Researcher: A glutamate on one target helix is ringed by hydrogen bonds from the binder's CDR2 loop. The target is a bacterial mRNA interferase toxin of the RelE/StbE family, from a type II toxin-antitoxin system, and the binder is a nanobody.

Target sequence: MREVIITSSFKKDYKRLKRSARYNMDELQKVVEQLSISILPLAQKYRDHSLTGNLNYCRECHIRPDWLFIYRLDENDLVLVRTGSHSDLSNLQNG

Starting nanobody: EVQLVESGGGVVQPGGSLRLSCVASRILNVFSDMAWYRQTPGNQRDWLATITRLGLTAYADSVKGRFTVSRDNAKNTVYLQMNSLRPEDTALYYCRDTLYNYWGQGTLVTVSS

Modelled complex:
């Protein structure tokens, strides 16, 4: 079981996507809950993988093909970092 | 501000059952998992069980199979059903909002012959 930490950037991303009619936020909620309670690994469809560079120690998964969720996971914490389309997150390089 | 209030503690014989409740003063954040802990004098609080908003659960090995966590989101309430109670289950039981780290005041459970 992990402590969930929500970054200010994730809050902004979440609110933006929630206001859009294009996103079912329960799909993100399911993934966050699986991570928080340590039901791992995530299903292969999420294409979960490590990031490098500036986002070292972060992971990225795909809620949908163009819906990314970036998080950090350690023994005690789950940090919600960013979420959005590839375009929304294009200023996040491998660092 | 969220207040959490536990209830349902009491005195029970070994092998008995109790159901604890934890009522939140308002609707919790969608990312708030709710957890149950217990504490004996002189010791740290021990994690027992967690339930997510969508109903996923996890349990400590010491209580798995004997304790069941559940929630009623409409009532802002989380429950801990405790079966097959043992004297070592005697403790002060707390609920916790794990996102914002809100704690209740605790409810005392005493298991004695």

What surrounds that glutamate?

Modeller: All structures and binding effects here are computed, with nothing measured. The glutamate is target E33, numbering sequentially along each chain rather than by an antibody scheme. Binder T52 and the backbone of R53 and L54 hydrogen-bond to it. Nearby, F31 of CDR1 sits in a largely hydrophobic target pocket, while CDR3 meets the target strand carrying E3, V4 and I6. Each variant is compared with the parent sequence, meaning the best design so far.

Researcher: Is N101R beneficial, detrimental or neutral?

Modeller: Beneficial, by prediction. In CDR3, N101 has no lasting contact, whereas arginine lies against target E3 and forms salt bridges with E3 and D77. Binder Y37 also gains contact with target M1, and binder T98 with target E3 and the V4 backbone. A longer side chain probably helps CDR3 settle against this acidic patch. N101R joins the parent sequence.

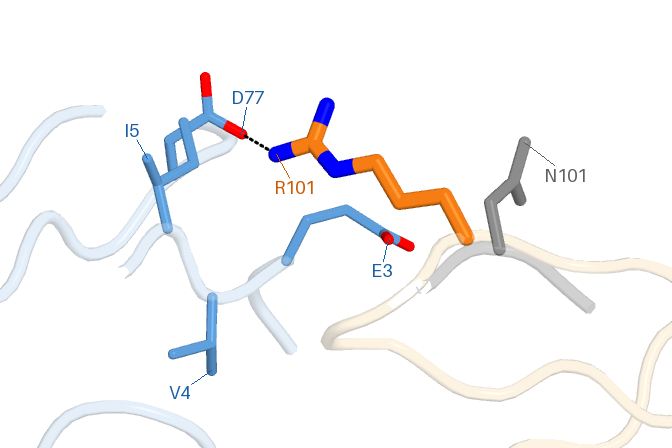
N101R, with the old side chain in gray, the new one in orange, and target E3, V4, I5 and D77 in blue. Throughout, dashed lines are the polar contacts of just the one model drawn; the text goes by what most predictions agree on, which may be fewer bonds.

Researcher: How does R53L/L54I compare with the parent sequence?

Modeller: It probably underperforms by a wide margin, and no reliable pose emerges. Both CDR2 positions bond to target E33 through their backbone in the parent, and L54 also rests on target Q29 and K30. Isoleucine branches nearer the backbone and might distort the loop, but neither mutation is tested alone.

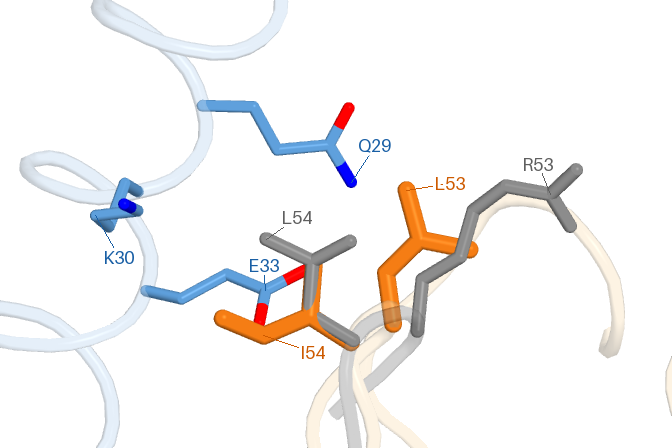
R53L/L54I laid onto the parent's pose, with target Q29, K30 and E33.

Researcher: What's the binding verdict on N29D/F31V?

Modeller: Unfavorable: much weaker predicted binding, with no dependable placement. In the parent's CDR1, N29 only grazes target I6, but F31 nestles among target I6, F10, Y14, Q29, V32 and L80. Valine is probably too small for that pocket, although the added negative charge may contribute.

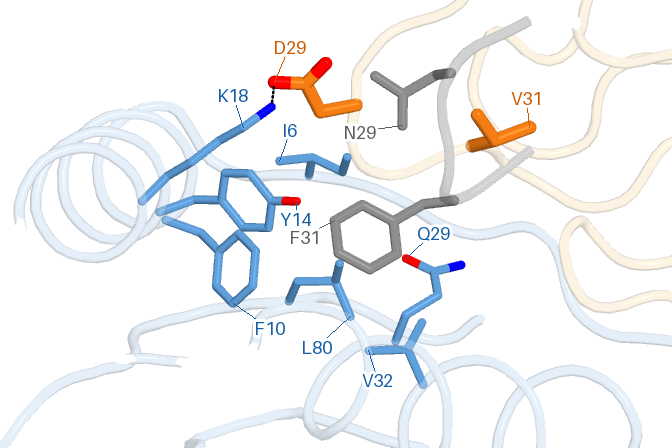
N29D/F31V with target residues including I6, F10, Y14 and K18.

Researcher: Would T50Y/L54D bind less well than the parent sequence?

Modeller: Yes, far less well in the prediction, which leaves its position uncertain. The parent's T50 touches target M1, and its L54 covers target Q29, K30 and E33. Tyrosine could crowd M1, while aspartate would trade a nonpolar surface for a negative charge beside E33.

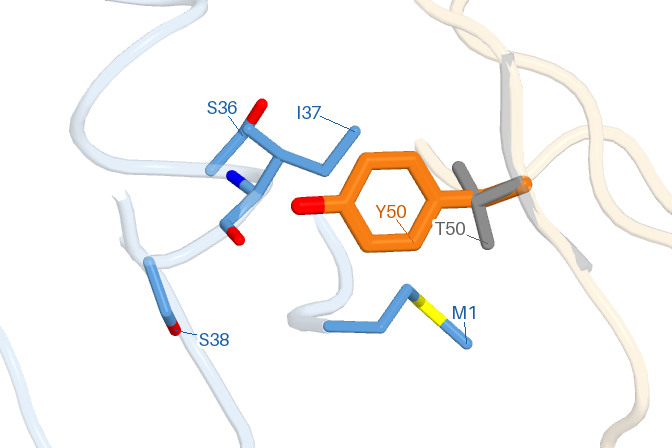
T50Y superimposed on the parent's pose, near target M1, S36 and I37.

Researcher: Which label fits T52L/L54Y: beneficial, detrimental or neutral?

Modeller: Strongly detrimental, as computed, and no convincing complex forms. Leucine lacks the hydroxyl with which binder T52 can bond to target E33, and tyrosine may be too bulky where binder L54 meets the helix. Either could be responsible.

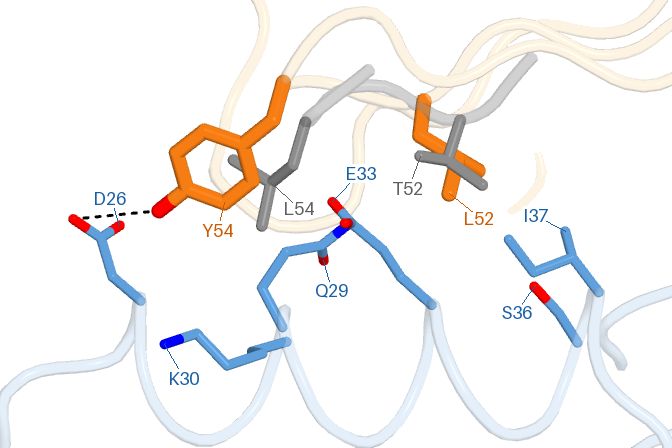
T52L/L54Y with target residues including Q29, K30, E33 and I37.

Researcher: How does V30P/R101D fare against the parent sequence?

Modeller: It is expected to do far worse, and its pose is unresolved. Aspartate reverses the charge that pairs with target E3 and D77, inviting repulsion. Proline may also constrain CDR1, where the V30 backbone bonds to target Q29.

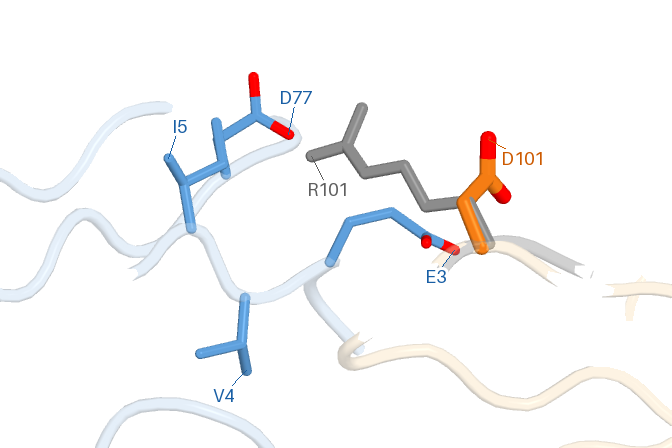
R101D laid onto the parent's pose, with target E3, V4, I5 and D77.

Researcher: What's the verdict on T50Q/L56D?

Modeller: Unfavorable: modelled binding is much weaker, without a trustworthy pose. In the parent's CDR2, L56 spreads over target E33, Q34, I37 and I39. Aspartate seems ill suited to both the isoleucines and the glutamate, and glutamine may not fit where binder T50 meets target M1.

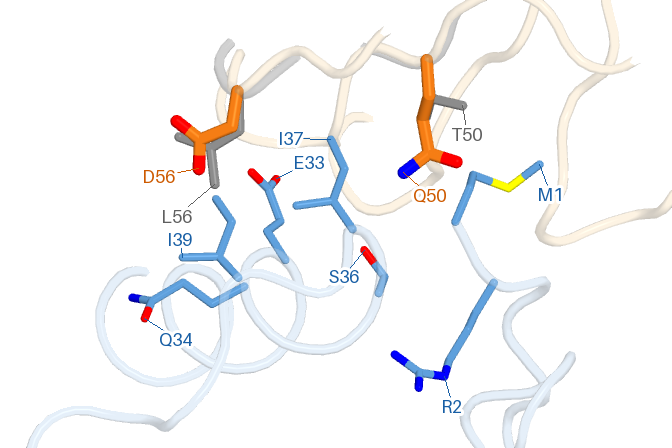
T50Q/L56D overlaid on the parent's pose, near target M1, E33, Q34, I37 and I39.

Researcher: Would T52N/R96K weaken binding?

Modeller: Yes, the predicted loss is large, and the binder cannot be placed with confidence. Both mutations look mild, but hydrogen bonds depend on geometry. Asparagine may miss the bond from binder T52 to target E33, and the shorter lysine may not reproduce the salt bridge from binder R96 to target E3.

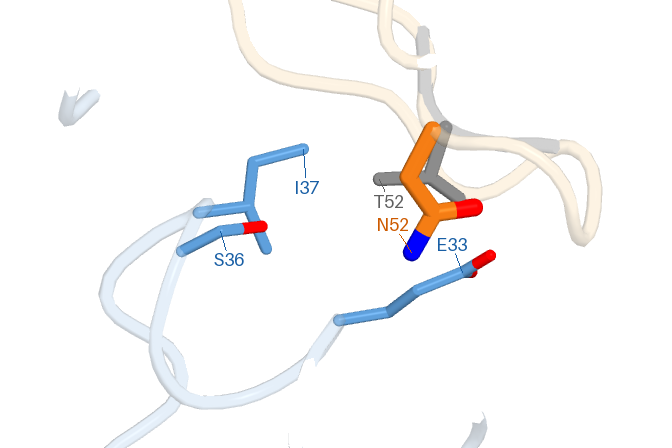
T52N laid onto the parent's pose, with target E33, S36 and I37.

Researcher: Is V30L/T98I beneficial, detrimental or neutral?

Modeller: Predicted to be severely detrimental, with no settled pose. Both positions make backbone hydrogen bonds in the parent, V30 to target Q29 and T98 to target V4, and T98 also touches target M1 and E3. Larger side chains might prevent such close approaches.

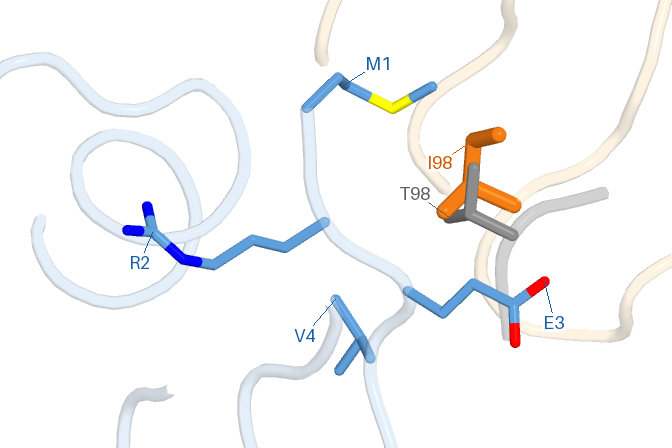
T98I with target M1, R2, E3 and V4.

Researcher: Evaluate F31L/L56V against the parent sequence.

Modeller: It probably falls far short, and no clear binding arrangement is predicted. Both side chains stay hydrophobic but shrink, one at the pocket around target F10 and Y14, the other over target I37 and I39. Shape apparently matters as well as hydrophobicity, though the pair cannot show at which site.

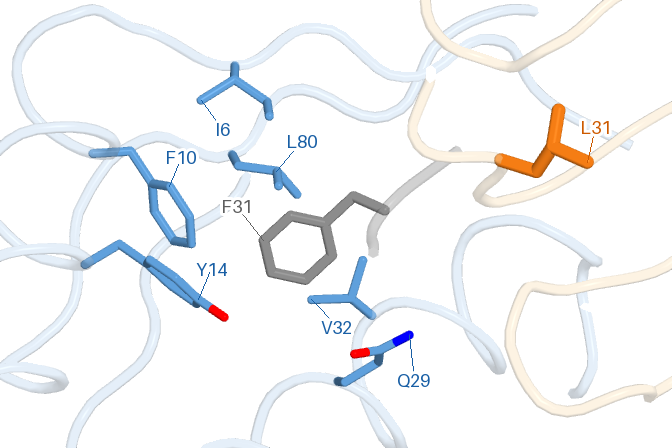
F31L superimposed on the parent's pose, among target I6, F10, Y14, Q29, V32 and L80.

Researcher: What's the binding verdict on D33L/R53Y?

Modeller: Favorable: stronger predicted binding. Binder D33, in CDR1, bonds to target S36 but sits near the like charge of target E33. Leucine removes that charge and rests against target V4 and S36, while binder Y53 retains the backbone bond to E33. Binder T98 loses its backbone bond to target V4, and both T98 and R101 lose packing against target E3. Relief of repulsion plausibly outweighs those losses, though tyrosine may share the credit. Both mutations are carried forward.

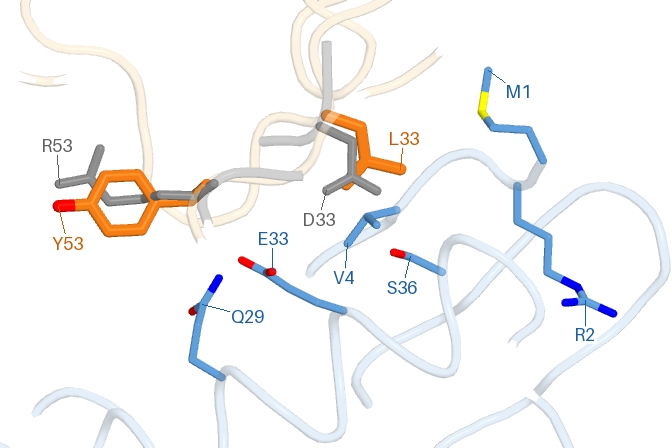
D33L/R53Y with target residues including V4, E33 and S36.

Researcher: Would F31L alone bind less well than this new parent sequence?

Modeller: Yes, it is predicted to bind far less well. Leucine still reaches target I6 and V32, but no longer F10, Y14, Q29 or L80. Here the mutation is isolated, and it suggests that filling the pocket takes the breadth of the aromatic ring.

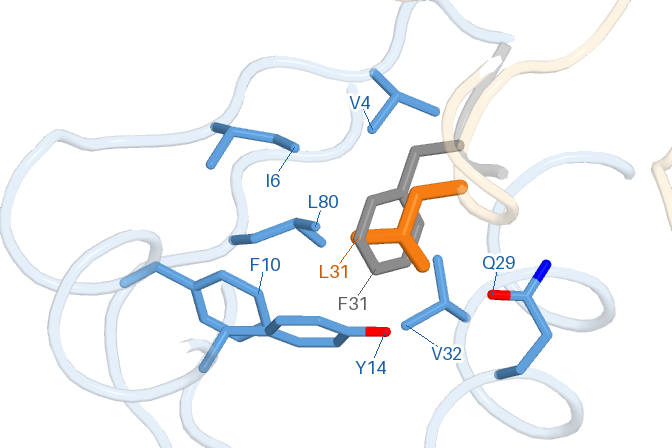
F31L with target residues including I6, F10, Y14, V32 and L80.

Researcher: How would you label T57H/L99F?

Modeller: Detrimental in the prediction. Binder position 57 only brushes target I37 with either residue, and F99 meets target V4 and I6 just as L99 does. Binder R101 even regains packing against target E3, so the contacts do not explain the decline.

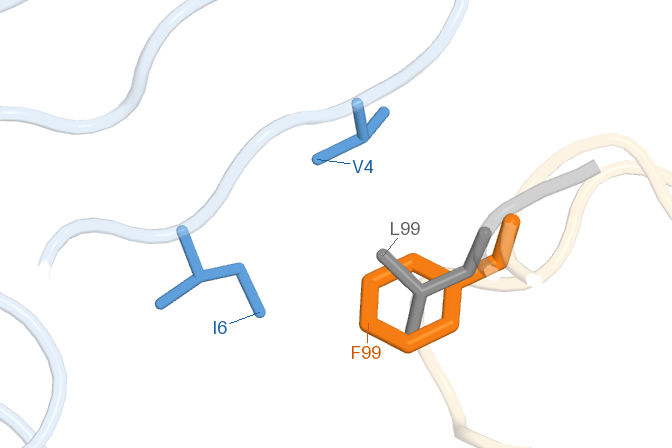
L99F with target V4 and I6.

Researcher: How does A58Q compare with the parent sequence?

Modeller: It probably matches it. This CDR2 alanine makes no persistent contact, while glutamine bonds to the backbone of target M1 and I37 and leans on I37. The cost of ordering a flexible polar side chain and stripping its water may cancel the gain. The parent keeps alanine.

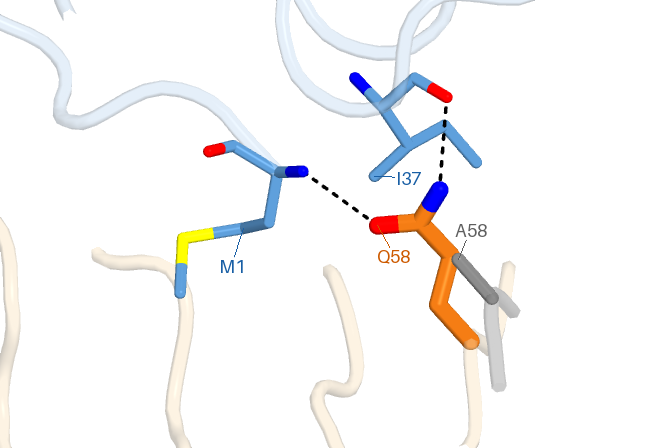
A58Q with target M1 and I37.

Researcher: What's the verdict on T98S/L99I?

Modeller: Favorable: binding is computed to be stronger. In CDR3, S98 keeps the contact with target M1, adds one with V4 and restores the backbone-to-backbone bond to V4. Binder I99 covers target V4 and I6 as leucine does. Binder A35 and R96 now touch target M1, and binder Y37 bonds to its backbone, although binder L56 loses target Q34. The smaller serine may let the loop lie closer to the strand, but the two effects are not separated. Both mutations enter the parent sequence.

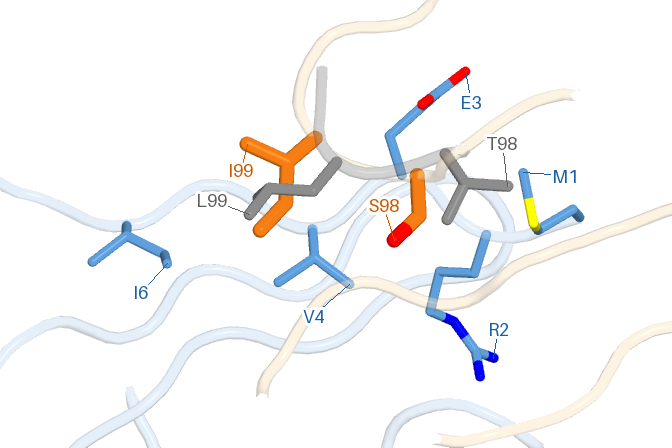
T98S/L99I with target M1, R2, E3, V4 and I6.

Researcher: On this parent, would V30P/R101D bind less well?

Modeller: Yes, far less well, as modelled. Binder P30 keeps the backbone bond to target Q29 but loses valine's packing there, and binder D101 gives up both packing and the salt bridge with target E3. Binder L33 loses target M1 and V4, and binder A35 loses M1, which framework W47 now touches. Charge repulsion, a stiffened CDR1 or both may be shifting the interface.

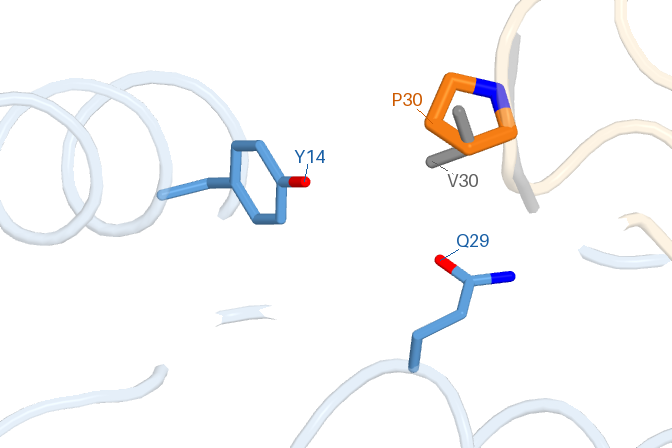
V30P with target Y14 and Q29.

Researcher: Is T52L alone beneficial, detrimental or neutral?

Modeller: Strongly detrimental, by prediction. Leucine still touches target E33 and I37, but the hydrogen bond to E33 disappears, as does the one from binder Y37 to the target M1 backbone. Binder L56 picks up target I39. Nonpolar contact seems a poor substitute for a small, well-placed hydroxyl beside that carboxylate.

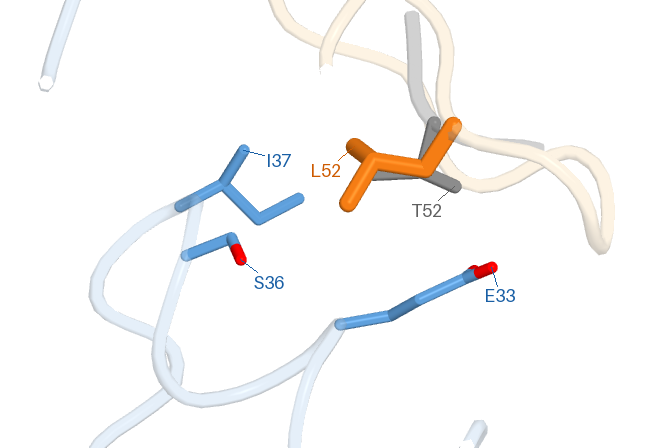
T52L with target E33, S36 and I37.

Researcher: How does Y53F/R101L measure up to the parent sequence?

Modeller: It is expected to perform about equally, so the parent stays. Binder F53 preserves the backbone bond to target E33, which needs no tyrosine hydroxyl. Binder L101 still lies against target E3, though the salt bridges from binder positions 101 and 96 both vanish. Packing at 101 may therefore matter more than positive charge.

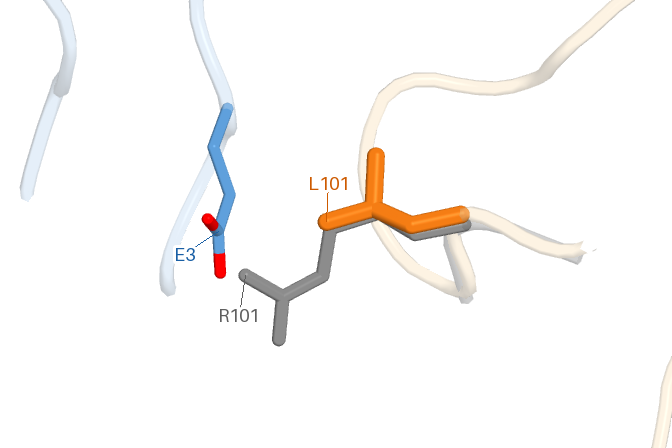
R101L with target E3.

Researcher: What's the binding verdict on F31Q/L56G?

Modeller: Unfavorable: much weaker predicted binding, with no credible pose. Glutamine offers a polar amide to the hydrophobic pocket that holds binder F31, and glycine removes the side chain covering target E33 and I37. Both plausibly cost packing.

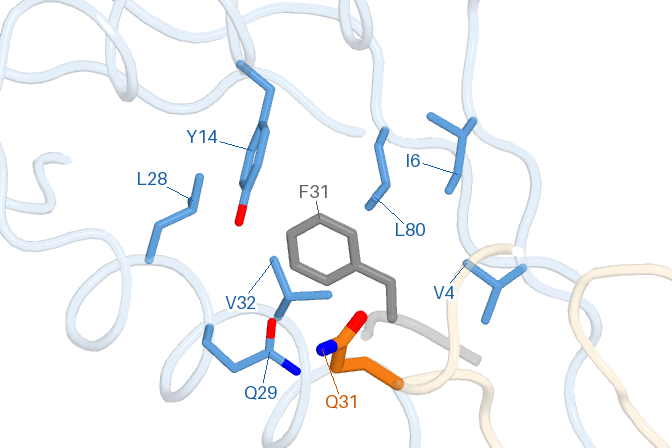
F31Q laid onto the parent's pose, near target I6, Y14, Q29, V32 and L80.

Researcher: Which design comes out best overall?

Modeller: The one carrying D33L/R53Y/T98S/L99I/N101R. It is predicted to bind far better than the starting nanobody, with a confidently modelled interface.

Final sequence: EVQLVESGGGVVQPGGSLRLSCVASRILNVFSLMAWYRQTPGNQRDWLATITYLGLTAYADSVKGRFTVSRDNAKNTVYLQMNSLRPEDTALYYCRDSIYRYWGQGTLVTVSS

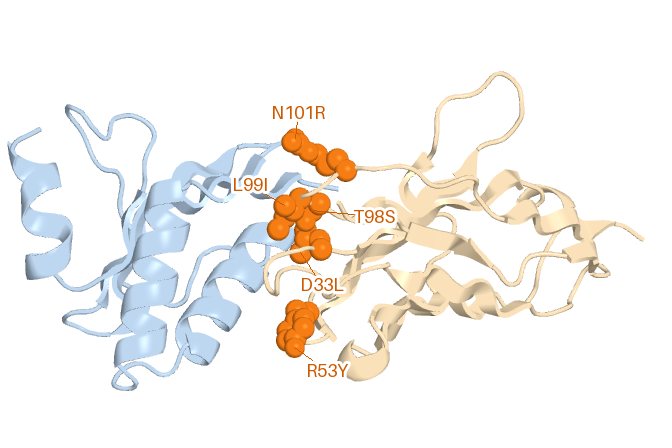
The whole final complex, with the target in pale blue, the binder in pale orange and the side chains that differ from the start as orange spheres.

Researcher: What does this target want from a binder?

Modeller: The predictions favor phenylalanine at binder position 31, filling the pocket around target F10, Y14 and L80, and threonine at binder 52, hydrogen-bonded to target E33. These have the clearest support, since leucine alone at either position causes a large predicted loss. The backbone of binder 53 and 54 completes the bonding to E33, with an aromatic residue accepted at 53 and leucines at 54 and 56 covering the helix.

Toward the target's N-terminal strand, they favor leucine at binder 33 against target M1 and V4, a small serine at binder 98 pairing with the V4 backbone, and isoleucine at binder 99 over target V4 and I6, although these preferences come from paired mutations. Binder R96 and R101 face target E3, and leucine also appears tolerable at 101.

The predictions argue against shrinking binder F31 or replacing T52. More tentatively, because those variants carry other mutations, they disfavor aspartate near target E3 or E33 and extra bulk at binder 50, 98 or 99. Added contacts alone, as with A58Q, need not improve predicted binding.